Q: The target is the PH domain of diacylglycerol kinase eta from Drosophila yakuba: AIIKEGFLLKHTWSFQRWRRRYFPLKRNMLFYAKDEKCDVFDDIDLSDLCYFECGIKNVNHSFQIITPTRSLVLCAESRREMEDWLGSLKTATA

The starting design is a 94-residue minibinder: MGIKEKTERILELAKELDKITNAGREKSPKKVKRIAELILEIMILVMSIDKELKGPDPEYDAIKAPAEETVDDAEDMFISEDLAKRLRREAENN

Structure prediction before any mutation:
């Protein structure tokens, strides 16, 4: 079952851009895709050790998801959305 | 890194690609992913050199934007953690 879903900006390192990606969150698993109609680019296993850090000082509403295999830098539309995402991520991994 | 170092890196990656494509006719998912990653890194380097040599050019930049988006999509599908860490370090140092 989907715990939370929506669009976030995801930092890409090839050209240091923020790309809009769709993130459906399920228990212990975060997916992302170009939009809600596209096949997922990848899935991120949250069942192992993972951290959710507040984001970069100069980038409002940003946060990180850090797992043993991946790290993602994400940006929400507002502080409230960021806090909702962080709460949902904690719920998904509890 | 400068243009000379980027060119030397491209040559190194092309040699690895040549080795992989000559090593056999089998196309495993792991081999396909590695080939895609090598091509991705080469494309990032080429586009970085082009940007450095060209400088700002709105008409040319607009032509390249779809290609940069495609590379960012490929990053999300194929990049290894090793390449991601290197690209992150380069971005943070600039």
């Amino acid at each position: 079952a989907i715990i939370k879903e929506g669009f976030l900006l995801k930092h890409t390192w090839s050209f240091q851009r923020w790309r809009r990606r769709y993130f459906p969150l399920k228990r212990n698993m975060l997916f992302y895709a170009k939009d809600e109609k596209c096949d997922v680019f990848d899935d991120i296993d949250l069942s192992d050790l993972c951290y959710f850090e507040c984001g970069i000082k100069n980038v409002n509403h940003s946060f990180q998801i850090i797992t043993p295999t991946r790290s993602l830098v994400l940006c929400a539309e507002s502080r409230r959305e960021m806090e909702d995402w962080l709460g949902s991520l904690k719920t998904a991994t509890a | 890194m400068g243009i000379k170092e980027k060119t030397e890196r491209i040559l190194e990656l092309a040699k690895e690609l040549d080795k992989i494509t000559n090593a056999g006719r089998e196309k495993s998912p792991k081999k396909v992913k590695r080939i895609a990653e090598l091509i991705l890194e080469i494309m990032i380097l080429v586009m970085s050199i082009d940007k450095e040599l060209k400088g700002p050019d709105p008409e040319y930049d607009a032509i390249k934007a779809p290609a940069e988006e495609t590379v960012d999509d490929a990053e999300d599908m194929f990049i290894s953690e090793d390449l991601a860490k290197r690209l992150r370090r380069e971005a943070e140092n600039n």

A: All structures and outcomes here are computed rather than measured.

Q: Is binding lost with D73L/D76N?

A: Yes, predicted binding declines sharply. On binder helix 3, Asp73 forms salt bridges with the target's Arg21 and Lys34, and Asp76 with its Lys10 and Arg21. The variant has no reliable placement, probably because neutral side chains leave this basic patch without its countercharges.

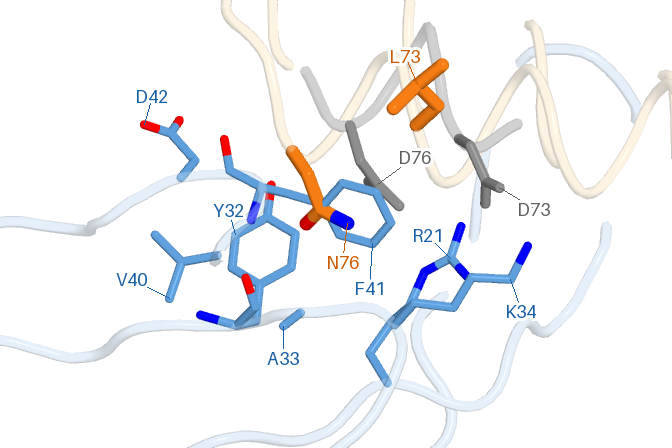
D73L/D76N is overlaid on the parent's pose near target Arg21, Tyr32 and Lys34, with old side chains gray, new ones orange and target residues blue. Only one of the repeated predictions is pictured each time, with dashes for its possible hydrogen bonds; the text follows the consensus of the predictions, so the two can differ.

Q: What is the expected affinity change for I39K/N94Q?

A: A large decrease. Neither the binder's Ile39, in helix 2, nor its terminal Asn94 steadily touches the target, so contacts don't explain why the docking becomes uncertain.

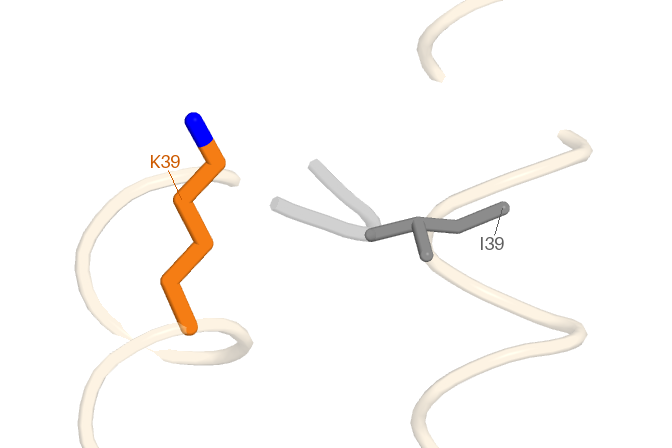
I39K is overlaid on the parent's pose, with no target residue close enough to draw.

Q: True or false: compared with the parent, E69D/E75K/D76K changes binding very little.

A: False; predicted binding deteriorates badly, leaving no convincing complex. In the parent, Glu69 pairs with target Lys34, Glu75 hydrogen-bonds to the target's Trp13 and Ser14, and Asp76 sits in the basic patch. The lysines plausibly bring repulsion and disrupt those hydrogen bonds, though no single change can be blamed.

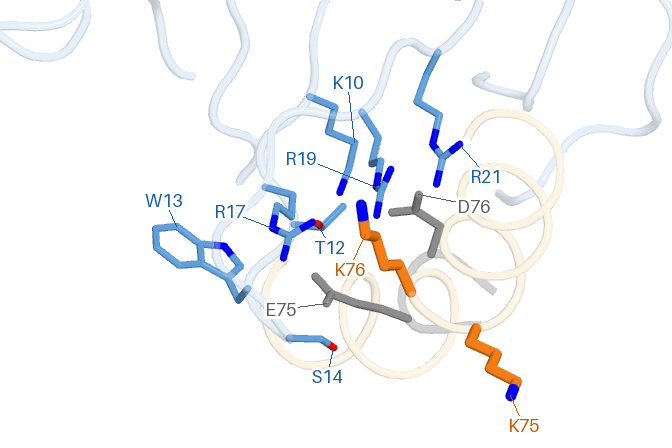
E75K and D76K are overlaid on the parent's pose near target Lys10, Trp13, Ser14 and Arg21.

Q: Rate E69P as positive, negative, or null for affinity.

A: Strongly negative, by prediction, with no dependable binding mode. Binder Glu69 rests against target Arg19 as well as pairing with Lys34. Proline removes the charge and may also distort helix 3, since it cannot donate a backbone hydrogen bond.

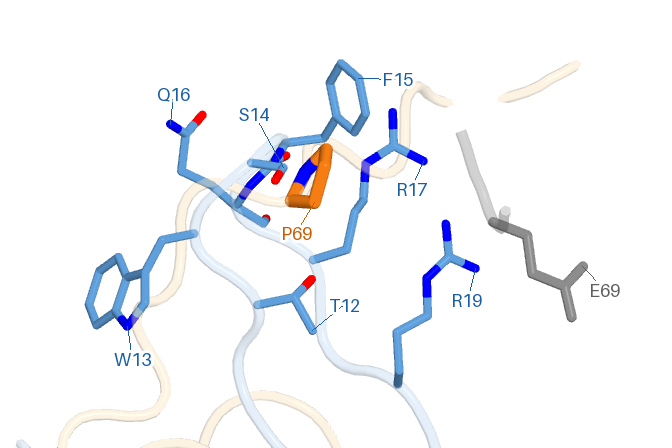
E69P is overlaid on the parent's pose near target Phe15, Arg17 and Arg19.

Q: Can you tell me whether E68F/E69D damages the interface?

A: Yes, binding is expected to suffer greatly. Binder Glu68 lies against target Phe15 and forms a salt bridge with Arg17, which phenylalanine cannot keep. The shorter Asp69 may also fall short of target Lys34. Either loss could explain why the variant finds no clear position.

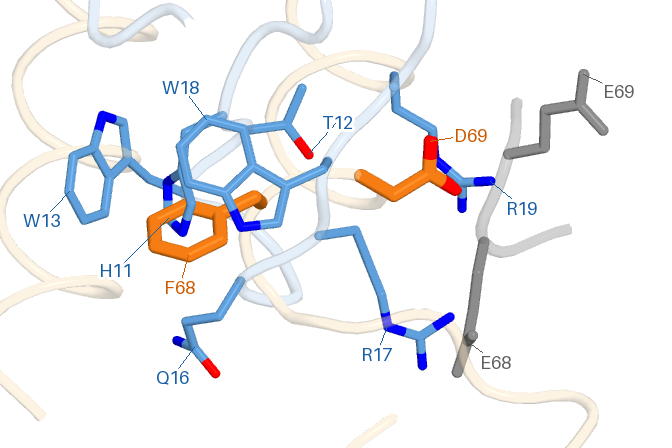
E68F/E69D is overlaid on the parent's pose near target Gln16, Arg17 and Arg19.

Q: Is this binder improved by E81P?

A: It appears not; predicted binding stays about the same. In binder helix 4, proline touches target Thr69 just as Glu81 does, suggesting that this contact needs no charge. The starting design remains the parent.

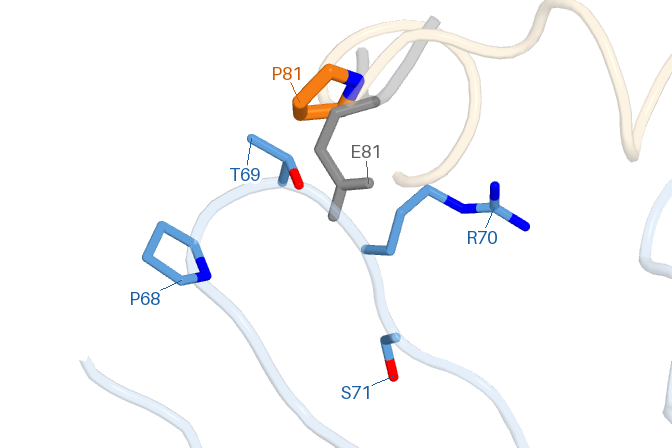
E81P is shown with target Pro68, Thr69, Arg70 and Ser71.

Q: Is binding lost with L87R/A91G?

A: No, a large gain is predicted, and this becomes the parent. In helix 4, Leu87 and Ala91 both lean on target Trp13, and Ala91 also on Gln16, whereas Arg87 and Gly91 make no lasting contact.

The binder shifts. Its Arg25 now hydrogen-bonds to the backbone of target Val40, its Lys27 pairs with target Asp42, and its Met43 meets target Ser14. Meanwhile its Ile44 and Met47 leave target Ser14 and Phe15, respectively. The gain may come from this new seating, but neither change can be credited alone.

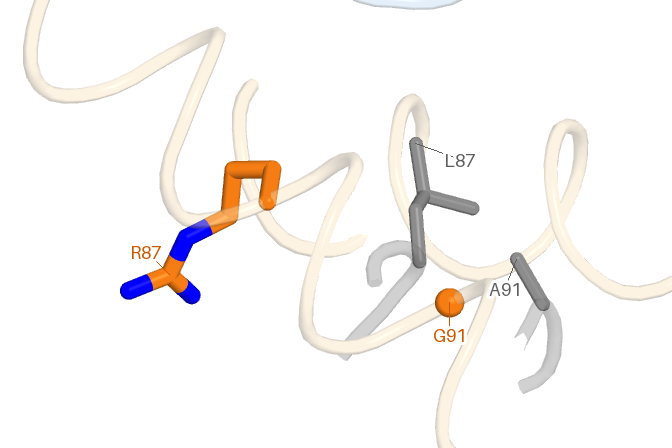
L87R/A91G is shown with the old binder overlaid on the new pose and no target residue close enough to draw.

Q: What is the expected affinity change for R25M/E69T/E81R?

A: A steep decrease, with no trustworthy complex. In this parent, Arg25 hydrogen-bonds to the target backbone at Val40 and Phe41, Glu69 pairs with target Lys34, and Glu81 hydrogen-bonds to target Trp13. The replacements probably cannot reproduce these polar links, and Arg81 adds positive charge near a basic surface.

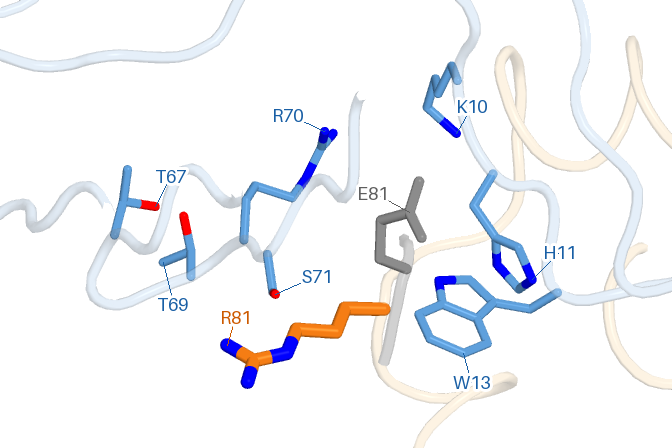
E81R is shown with target Trp13, Thr69, Arg70 and Ser71.

Q: True or false: V46E/E90K/G91A makes very little difference to binding.

A: False; modelled binding improves, and all three changes carry forward. In helix 2, Glu46 touches target Phe15 as valine does, while binder positions 90 and 91 have no steady target contact before or after. Elsewhere, binder Arg88 gains a hydrogen bond to the backbone of target Ser14, and binder Lys64 no longer sits near the like charge of target Arg17. The benefit may therefore be indirect.

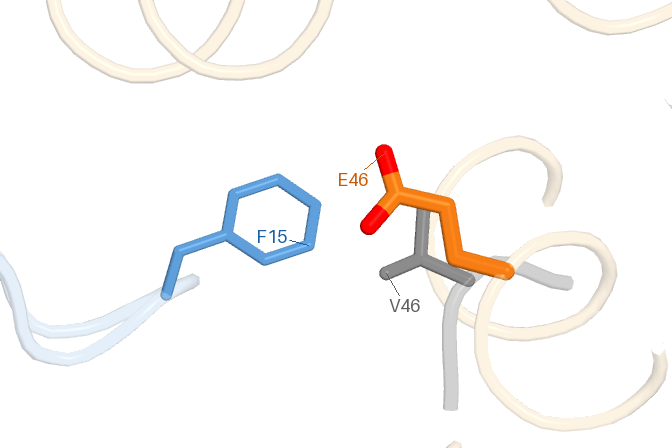
V46E is shown with target Phe15.

Q: Rate D76E/E81P/R88K as positive, negative, or null for affinity.

A: Very negative, by prediction, and the docking becomes unreliable. Besides its salt bridges, binder Asp76 fits against target Tyr32 and Phe41, where a longer acid may not suit. Lys88 may miss arginine's bond to target Ser14. Proline at 81 is tolerated in the starting design, but Glu81 now touches target Trp13 and hydrogen-bonds to the backbone of Ser71, so the same change could cost more here.

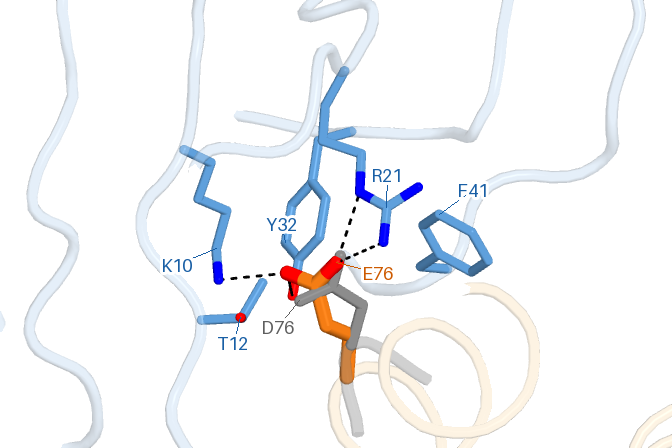
D76E is shown with target Lys10, Arg21, Tyr32 and Phe41.

Q: Can you tell me whether E68Q damages the interface?

A: No, it is predicted to benefit binding, and it joins the parent. Binder Gln68 keeps the contact with target Phe15 and trades the salt bridge to Arg17 for a hydrogen bond. A neutral amide of similar length apparently serves well, though the contacts don't show why it does better.

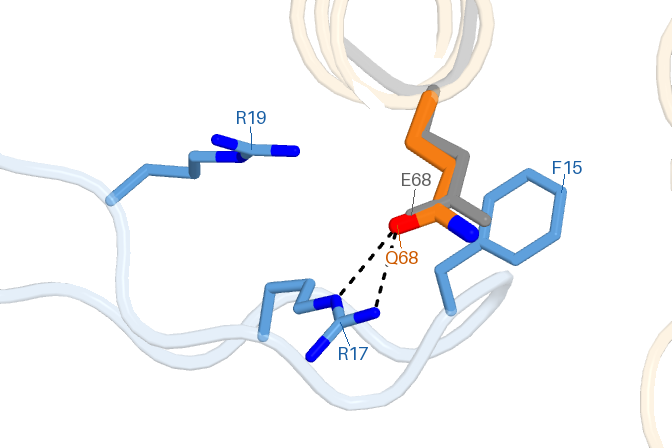
E68Q is shown with target Phe15, Arg17 and Arg19.

Q: Is the binder improved by D72W/E75Y/K85Y?

A: It appears not; computed binding worsens greatly, with no settled placement. Binder Asp72 hydrogen-bonds to target Thr12 and pairs with Arg19. Binder Glu75 holds the target's loop backbone at Trp13 and Ser14, and binder Lys85 lies against that tryptophan. Bulky aromatics probably disrupt this close polar fit.

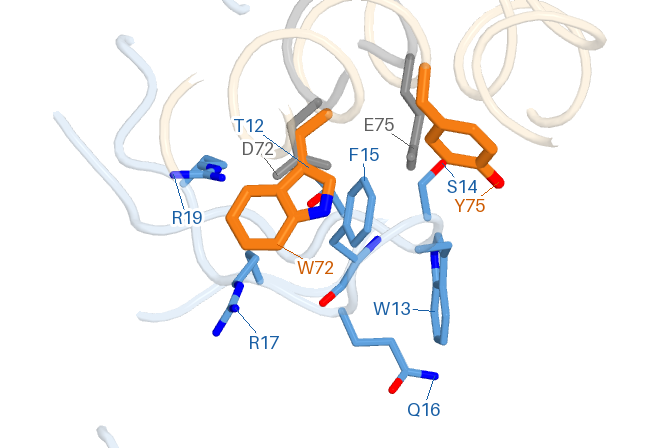
D72W and E75Y are overlaid on the parent's pose near target Thr12, Trp13, Ser14 and Arg19.

Q: Is binding lost with D76Y/M77W/K85M?

A: Yes, predicted binding falls steeply, and no credible complex emerges. Tyrosine cannot keep Asp76's salt bridges, tryptophan may be too large where Met77 meets target Phe41, and Met85 alters a side chain resting on target Trp13. This step doesn't separate their effects.

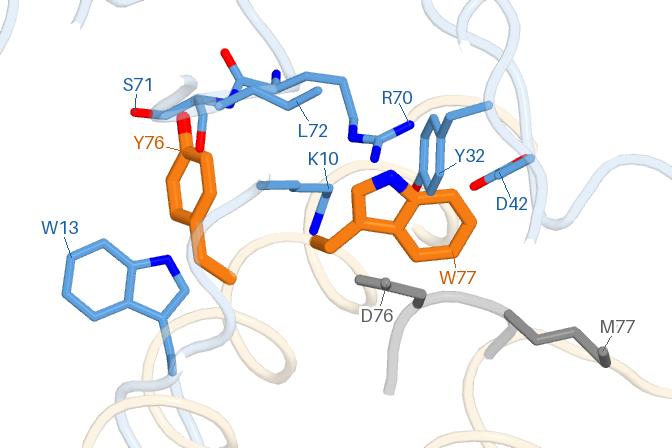
D76Y and M77W are overlaid on the parent's pose near target Lys10, Trp13 and Tyr32.

Q: What is the expected affinity change for V71L/D73W/R88T?

A: A large decrease, with the binder's position left uncertain. Trp73 gives up the salt bridges to target Arg21 and Lys34, and Thr88 is probably too short to reach target Ser14. Leucine may also crowd target Phe15, which Val71 already touches.

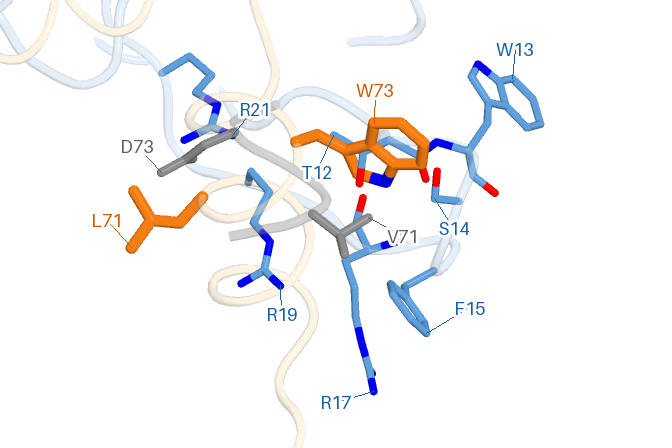
V71L and D73W are overlaid on the parent's pose near target Phe15, Arg19 and Arg21.

Q: True or false: D76K/A84L leaves binding much as it is in the parent.

A: False; modelled binding deteriorates severely, leaving no reliable arrangement. Lys76 puts a positive charge where aspartate pairs with target Lys10 and Arg21, making repulsion a likely cause. Binder Ala84 only grazes target Trp13, but the larger leucine could contribute too.

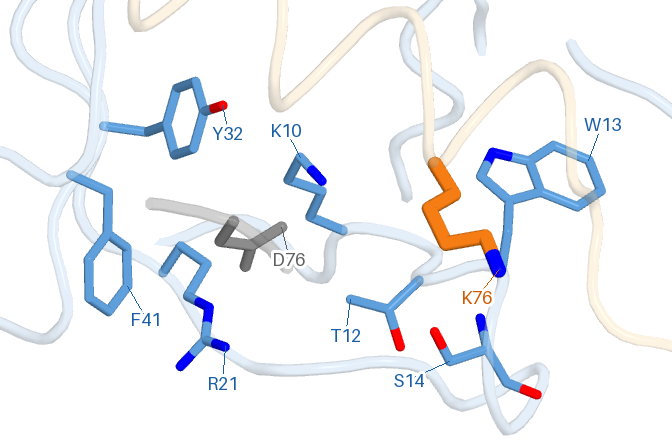
D76K is overlaid on the parent's pose near target Lys10, Arg21, Tyr32 and Phe41.

Q: Rate Q68N as positive, negative, or null for affinity.

A: Strongly negative, by prediction. Binder Asn68 still touches target Arg17, now with a backbone hydrogen bond, but loses Phe15. Binder Asp72 gains a salt bridge to target Arg17 while losing its hydrogen bond to Thr12, and binder Glu81 swaps a salt bridge with target Arg70 for hydrogen bonds to Ser71. Glutamine's extra methylene seems to matter both for reaching Phe15 and for preserving the surrounding contacts.

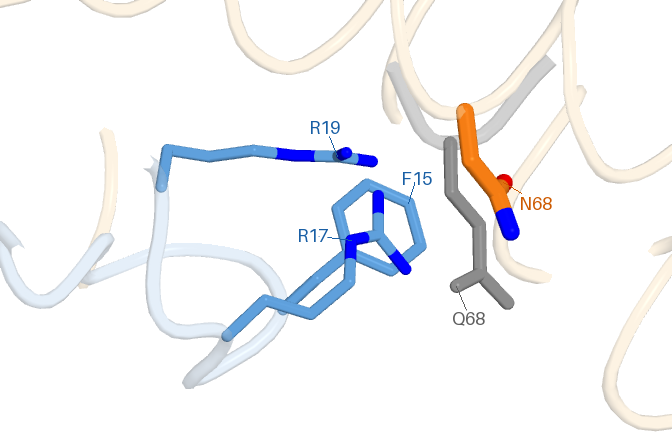
Q68N is shown with target Phe15, Arg17 and Arg19.

Q: Which design comes out best overall?

A: The one carrying V46E/E68Q/L87R/E90K, with Ala91 restored, which is predicted to bind far better than the start and has a confidently modelled interface: MGIKEKTERILELAKELDKITNAGREKSPKKVKRIAELILEIMILEMSIDKELKGPDPEYDAIKAPAQETVDDAEDMFISEDLAKRRRRKAENN

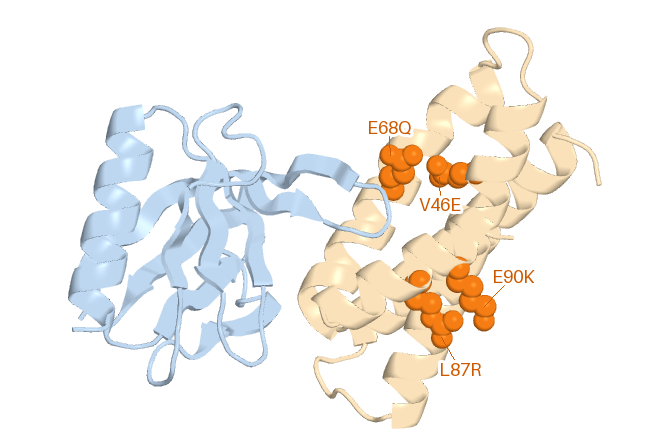
The final complex shows the target in pale blue and the binder in pale orange, with side chains that differ from the start as orange spheres.

Q: What does this target want from a binder?

A: The predictions favor an acidic helix 3 against the target's basic surface: Asp72 for target Thr12 and Arg19, Asp73 for target Arg21 and Lys34, Asp76 for target Lys10 and Arg21, and Glu75 for the target's loop at Trp13 and Ser14. At binder position 68, they prefer glutamine to glutamate and, by far, to the shorter asparagine.

Around that core, the favored design covers the target's aromatic rings with hydrophobic or long side chains. Target Phe15 meets binder Ile42, Met43, Glu46, Gln68 and Val71, target Phe41 meets Met77, and target Trp13 meets Glu81 and Lys85. The binder's Arg25 and Arg88 reach the target backbone, and its Lys27 pairs with target Asp42.

The predictions disfavor proline at 69, along with variants that neutralize, reverse or enlarge the core acids. Those acids are only ever changed alongside other residues, so their individual importance remains an inference.